# Designing a minibinder against a Campylobacter sulfate ABC transporter ATP-binding protein

The chemical problem at this site is to cover exposed aromatic and aliphatic side chains while accommodating the charged residues and open backbone groups around them. The target is a sulfate ABC transporter ATP-binding protein from an unclassified Campylobacter, possibly a single domain of it. All structures and outcomes here are computed by prediction rather than measured.

Target sequence: MKGDENLKNYFSKLDLSGEISDKFLEQFMKDLIINRTLVIFGFEFAFAEIEIYLSSKDKNVYKRDTKAGEIFFHNFGFDICFATKDGKFGGVLIRSLRQIYPKNKSEFILGPRRCMSKILNSDIKELNFTLKISEDQENFGFRSQRIRREIDKKPLRFTSESFENFIASNGKEAKIYKTSLKRYER

Starting binder, 93 residues: DEAVEAYELVMKLMRHQSEDDSSKFQLPSSISKEDLEEALEELEKYIEESEEDEDEDEDDDEEYGADGKPVISKLLAKLLAKLIRVALKQLDQ

The binder meets the target with helix 1, helix 3 and a long acidic loop. Each design makes substitutions in the best binder so far, called the parent, and is compared with it.

## 1. E62R

The first design carries E62R. Predicted outcome: a gain of affinity. Loop residue Glu62 packs on the target's Phe76 and forms a salt bridge with its Arg113. Arginine keeps the packing but puts like charges close together, so these contacts do not explain the gain. Elsewhere, binder Leu79 reaches target Ile119. This design becomes the parent.

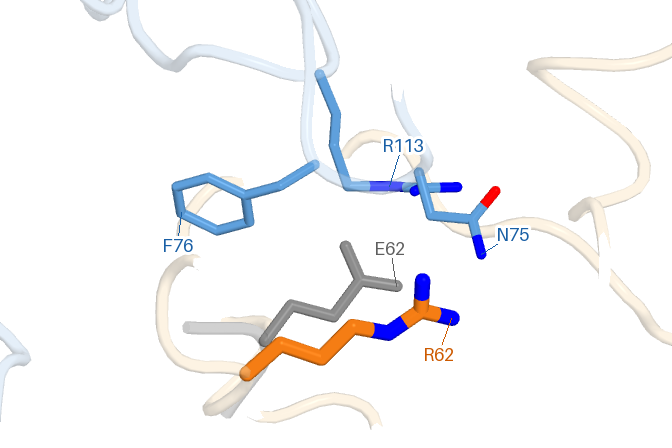
E62R near target Asn75, Phe76 and Arg113, with the old side chain gray, the new one orange and target residues blue. Only one of the repeated predictions is pictured each time, with dashes for its possible hydrogen bonds; the text follows the consensus of the predictions, so the two can differ.

## 2. M11S, F25T, R62F, L76E

Here M11S, F25T, R62F and L76E are examined. Predicted binding is greatly diminished, and the parent stays. The variant cannot be placed reliably, so its contacts are unknown. In the parent, Met11 of helix 1 and Leu76 of helix 3 both cover the target's Phe73, and stripping that nonpolar cover is one plausible cause.

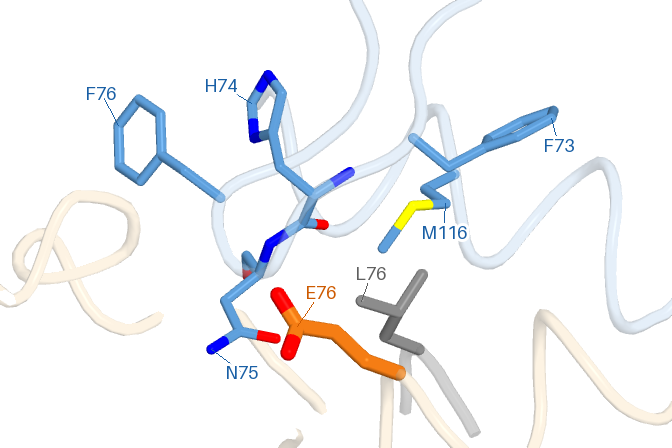
L76E, with the variant laid onto the parent's pose, beside target Phe73, His74, Asn75 and Met116.

## 3. R62Q, L76N

Applied to the parent, R62Q and L76N are predicted to disfavor binding strongly. Gln62 still packs on target Phe76. Asn76 hydrogen-bonds to the backbone of target His74 but leaves Phe73, and the binder's loop loses backbone hydrogen bonds to Asn75. A small amide probably substitutes poorly for leucine against an aromatic ring. The pair is dropped.

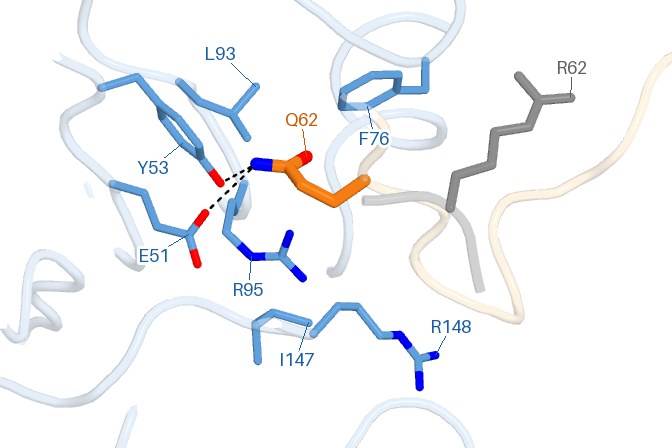
R62Q, with the old binder laid onto the new pose, near target Tyr53, Phe76 and Arg148.

## 4. R15L, Q17E

This design changes helix 1 with R15L and Q17E. Predicted outcome: a large loss of affinity. Leu15 still touches the target's Lys67 and Glu70, but cannot reproduce arginine's salt bridge to Glu70 or its hydrogen bond to the Asp65 backbone. Glu17 gives up glutamine's hydrogen bond to the target's Leu127 backbone and its packing on Leu127 and Phe129. Either loss could matter, and neither substitution is kept.

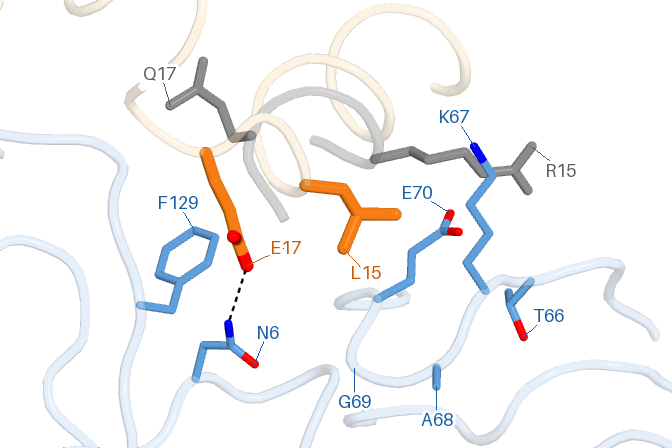
R15L and Q17E with target Asn6, Lys67, Glu70 and Phe129.

## 5. E19R, L75E, L76M, L83R

Here E19R, L75E, L76M and L83R are examined. Modelled binding is much weaker, so the parent stands. Arg19 brings a like charge toward target Lys67, and Glu75 loses leucine's packing on the target helix bearing Arg113, Met116 and Ser117. Met76 and Arg83 find other partners, but both leave target Phe73, and the pose shifts. Two new charges on the nonpolar face of helix 3 are a likely burden.

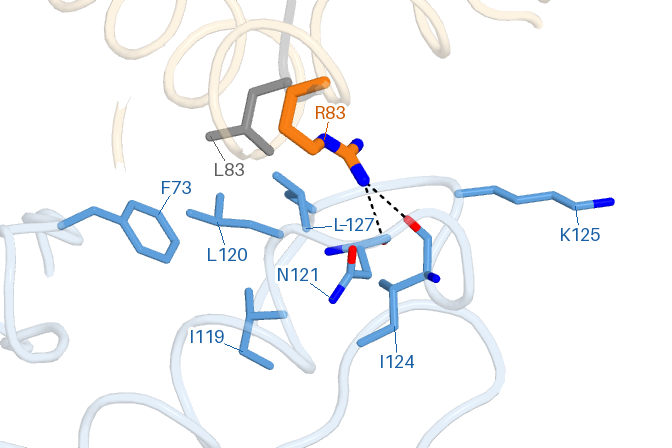
L83R among target Phe73, Leu120, Ile124 and Leu127.

## 6. Y7H, D61E

Applied to the parent, Y7H and D61E are predicted to favor binding. His7 in helix 1 keeps tyrosine's hydrogen bond to the target's Phe73 backbone and adds packing on Phe72. Loop residue 61 goes from grazing target Arg148 to having no lasting contact. The pose shifts, and binder Leu76 gains target Asn75 and Met116. The histidine offers the more visible explanation, though it is not tested alone. Both substitutions are carried forward.

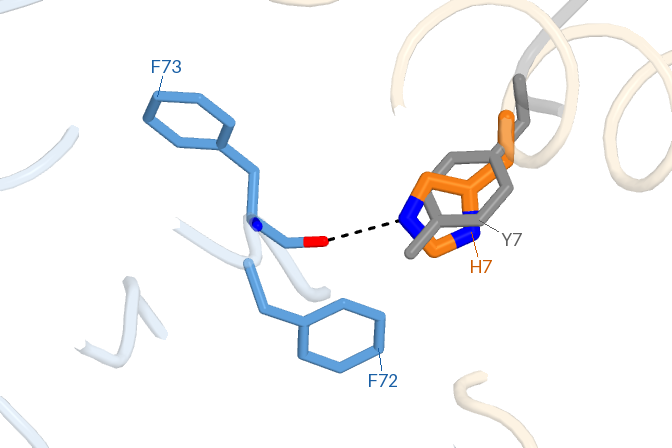
Y7H beside target Phe72 and Phe73.

## 7. M11Y, Q17M, D59S, R62Q

This design combines M11Y, Q17M, D59S and R62Q. Predicted outcome: a loss of affinity. Tyr11 hydrogen-bonds to target Glu70 and the Asp65 backbone but abandons Phe73. Met17 packs on target Leu127 without glutamine's backbone hydrogen bond. In the loop, Ser59 has no steady partner and Gln62 loses target Tyr62. The pose shifts, and the new bonds apparently fail to offset these losses. The parent is retained.

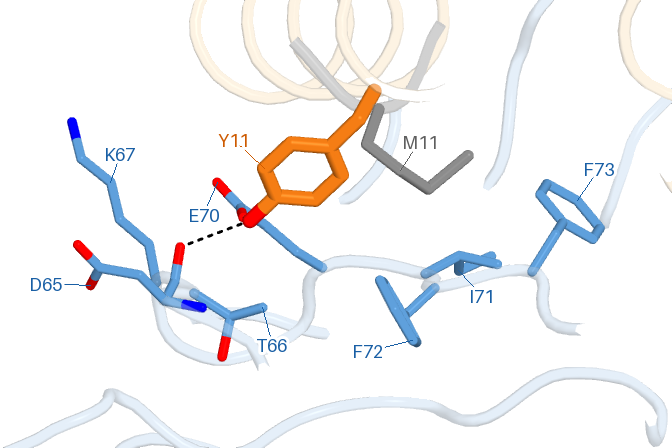
M11Y with target Asp65, Glu70, Phe72 and Phe73.

## 8. M11Q, L76F

Here M11Q and L76F are examined. Predicted binding is essentially unaffected, and the parent stays. Gln11 trades methionine's packing on target Phe73 for hydrogen bonds to the Ile71 and Phe73 backbone, as suits an amide beside an exposed strand. Despite a shift in pose, the binder's new Phe76 keeps all of leucine's partners, suggesting room for a larger hydrophobic group.

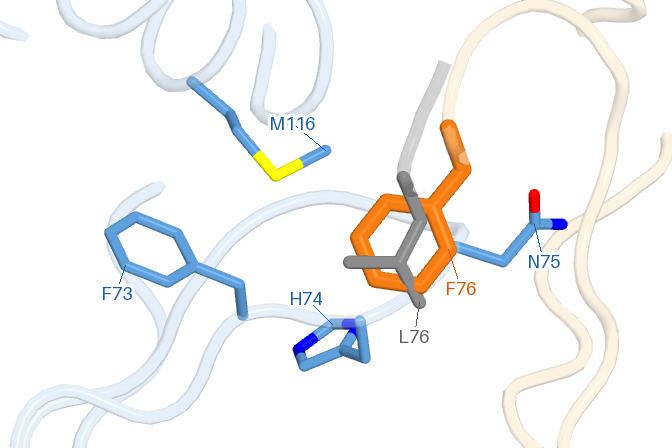
L76F against target Phe73, His74, Asn75 and Met116.

## 9. M14L, D55Q, R62D, L76K

Applied to the parent, M14L, D55Q, R62D and L76K disfavor binding in the prediction. Leu14 keeps methionine's contacts with target Phe41, Phe73 and Phe129, and position 55 remains peripheral. Asp62 loses arginine's packing on target Tyr62 and Phe76. Lys76 loses target His74 and brings a charge beside Phe73 and Met116 as the pose shifts. These last two substitutions are the likelier costs, and the set is discarded.

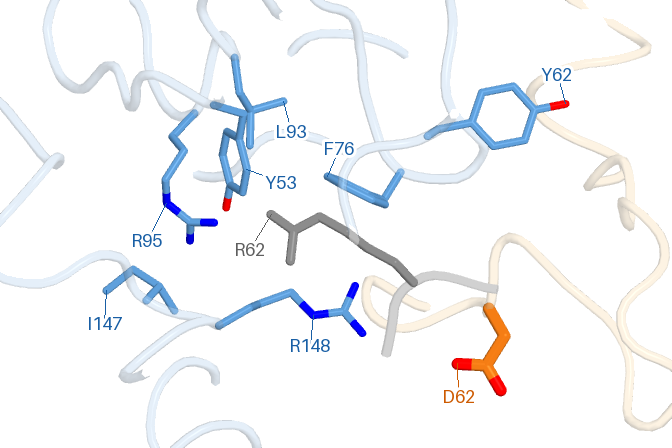
R62D near target Tyr62, Phe76 and Arg148.

## 10. L75E, A87G

This design alters helix 3 with L75E and A87G. Predicted outcome: reduced affinity. Glu75 forms a salt bridge with target Arg113 and a hydrogen bond with Ser117, but loses leucine's packing on Met116. Position 87 only brushes target Leu127 either way. The polar contacts may not repay the lost nonpolar cover, and glycine may also destabilize the helix. The parent is unchanged.

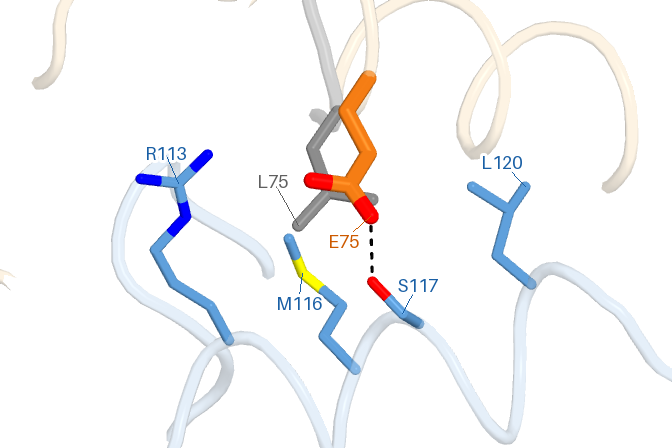
L75E with target Arg113, Met116, Ser117 and Leu120.

## 11. M11Q, E63K, Y64A, P70I

Here M11Q, E63K, Y64A and P70I are examined. Binding is expected to stay about the same, and the parent remains. Gln11 again bonds to the target's strand backbone. In the loop, Lys63 loses backbone hydrogen bonds to target Tyr62 and Asn75, Ala64 loses Asn60, and Ile70 keeps Phe72 and His74 but not Tyr62. These loop contacts seem dispensable, unless Gln11 offsets their loss.

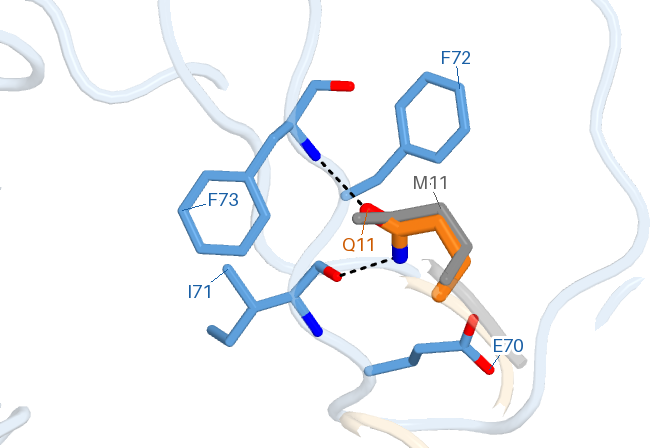
M11Q beside target Ile71, Phe72 and Phe73.

## 12. E19D

Applied to the parent, E19D is predicted to be binding-neutral. The shorter acid in helix 1 loses its packing on target Lys67 but keeps the salt bridge, so side-chain length seems to matter little here. The parent keeps Glu19.

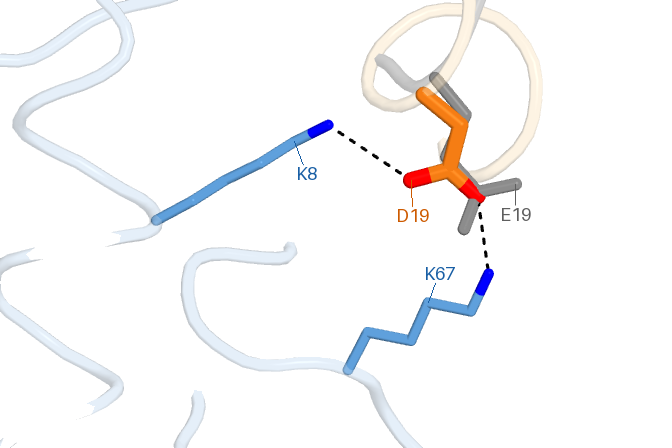
E19D with target Lys8 and Lys67.

## 13. E54P, D57E, E63K, Y64L

This design alters the loop with E54P, D57E, E63K and Y64L. Predicted outcome: no appreciable change in affinity. Positions 54 and 57 lose only glancing contacts with target Arg113. Lys63 keeps one backbone hydrogen bond, to target Tyr62, and Leu64 packs on Asn60 and Tyr62 as tyrosine does. These positions appear permissive, and the parent stays.

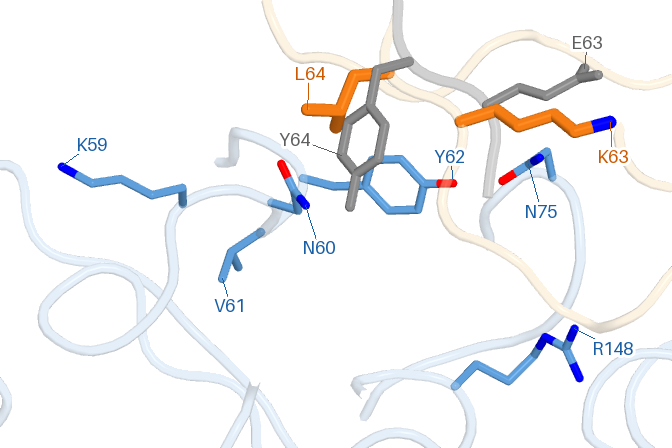
Y64L and E63K near target Asn60, Tyr62 and Asn75.

## 14. R15L, D59K

Here R15L and D59K are examined. Predicted binding is diminished, and both are dropped. Leu15 again forfeits the salt bridge to target Glu70 and the hydrogen bond to the Asp65 backbone. Lys59 loses only faint loop contacts. Both designs containing R15L fare worse, which points to arginine's polar bonds, although reversing the charge at 59 may contribute.

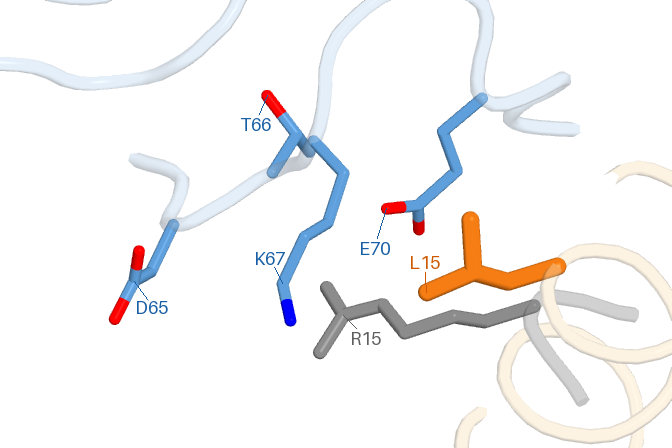
R15L with target Asp65, Lys67 and Glu70.

## 15. E58R, D67Y, P70A, L83A

Applied to the parent, E58R, D67Y, P70A and L83A are predicted to disfavor binding. Arg58 finds no steady partner, while Tyr67 gains packing on target Asn75, Phe76 and Arg113. However, Ala70 loses proline's contacts with target Tyr62, Phe72 and His74, Ala83 leaves Phe41 and Phe73, and the pose shifts. Uncovering these rings probably outweighs the new packing. The parent stands.

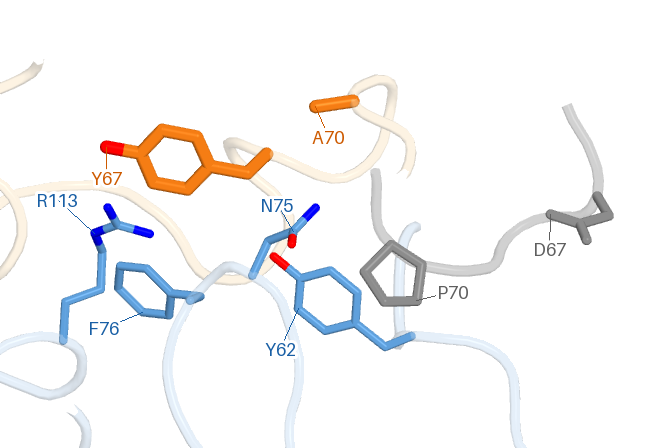
D67Y and P70A, with the old binder laid onto the new pose, near target Tyr62, Asn75, Phe76 and Arg113.

## 16. E58Q, L76Q

This design pairs E58Q with L76Q. Predicted outcome: a loss of affinity. Position 58 in the loop has little contact to lose. Gln76 hydrogen-bonds to the backbone of target Phe73 and Asn75 but no longer packs on Phe73 or Met116. As with the other polar residues tried at 76, hydrogen bonding seems a poor exchange for hydrophobic bulk. Neither substitution is kept.

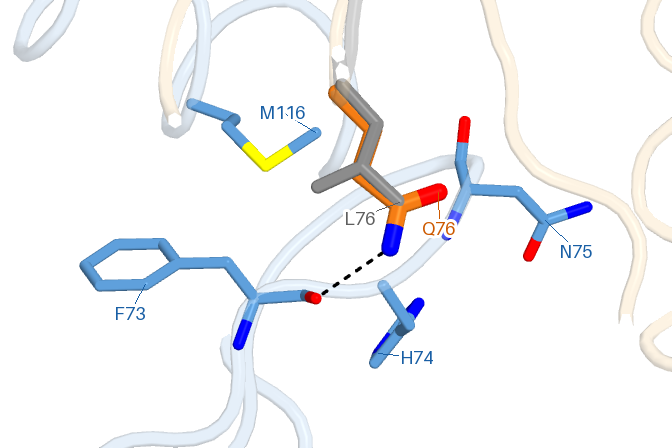
L76Q with target Phe73, His74, Asn75 and Met116.

## 17. M11Q, S18L, Y64A, S73D

Here M11Q, S18L, Y64A and S73D are examined. Predicted binding is enhanced, and this design becomes the parent. Gln11 makes its two backbone hydrogen bonds, and Ala64 retains only target Tyr62. Leu18 in helix 1 extends serine's contact with target Phe129 to Gly69 and Glu70. Asp73, just before helix 3, exchanges packing on target Asn75 for a salt bridge with Arg113, and the loop gains backbone hydrogen bonds to Tyr184. Since M11Q and Y64A also occur in a neutral design, S18L and S73D are the likelier contributors, though neither is isolated.

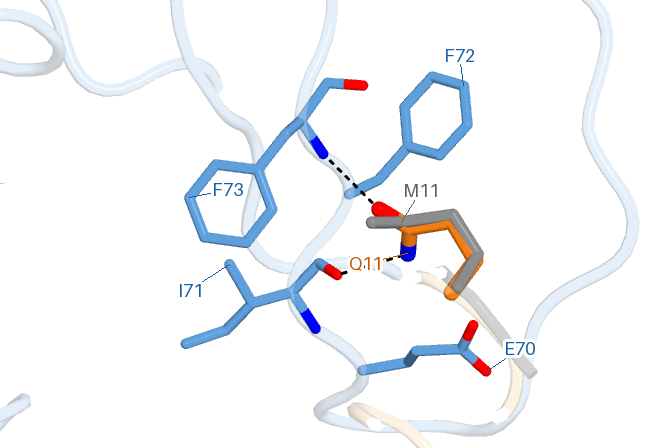
M11Q alongside target Glu70, Ile71, Phe72 and Phe73.

## 18. L79V

Applied to the parent, L79V is binding-neutral in the prediction. This helix 3 position keeps target Phe73 and Met116, but the shorter valine no longer reaches Ile119 or Leu120. Those outer contacts appear expendable. The parent keeps Leu79.

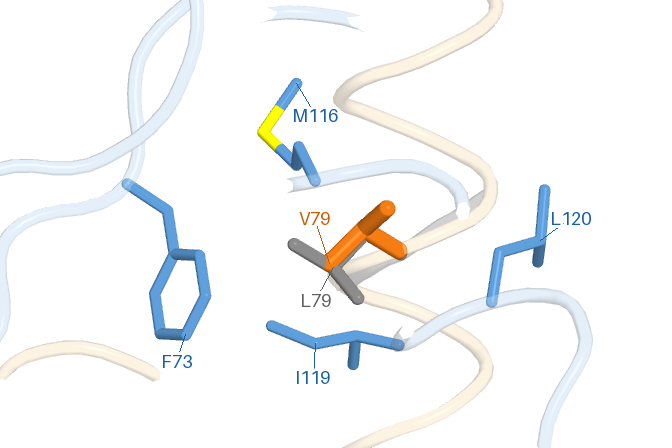
L79V with target Phe73, Met116, Ile119 and Leu120.

## The best design and what the target favors

Design 17 is the best overall, carrying Y7H, M11Q, S18L, D61E, E62R, Y64A and S73D. Its interface is confidently modelled, and its predicted binding is far better than that of the starting binder.

Final sequence: DEAVEAHELVQKLMRHQLEDDSSKFQLPSSISKEDLEEALEELEKYIEESEEDEDEDEDDEREAGADGKPVIDKLLAKLLAKLIRVALKQLDQ

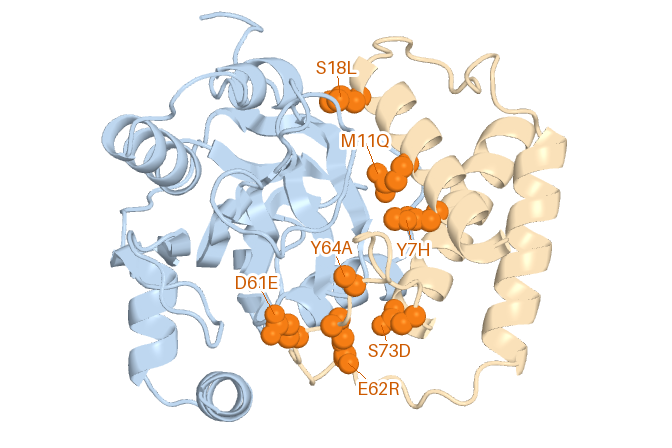
The final complex, with the target pale blue, the binder pale orange and side chains that differ from the start as orange spheres.

The predictions favor a hydrophobic core over the target's Phe41, Phe73 and Met116, supplied by binder Met14, Leu75, Leu76, Leu79 and Leu83. Phenylalanine at 76 and valine at 79 appear tolerated. Every design with a polar or charged residue at 75, 76 or 83, or alanine at 83, fares worse, though always alongside other substitutions.

Along helix 1, the predictions favor side chains that bond to the target's exposed backbone: His7 and Gln11 at the Ile71 to Phe73 strand, Arg15 at Asp65, and Gln17 at Leu127. Arg15 also pairs with target Glu70, and Leu18 adds packing beside it. Replacing Arg15 or Gln17 is best avoided.

In the binder's loop, the predictions favor arginine over glutamate at 62, and the best design places Asp73 opposite target Arg113, with further acids facing Arg148 and Arg183. Positions 54, 57, 63 and 64 appear flexible in what they accept. Overall, new charges seem best placed at the rim, with the central aromatic patch left under nonpolar cover.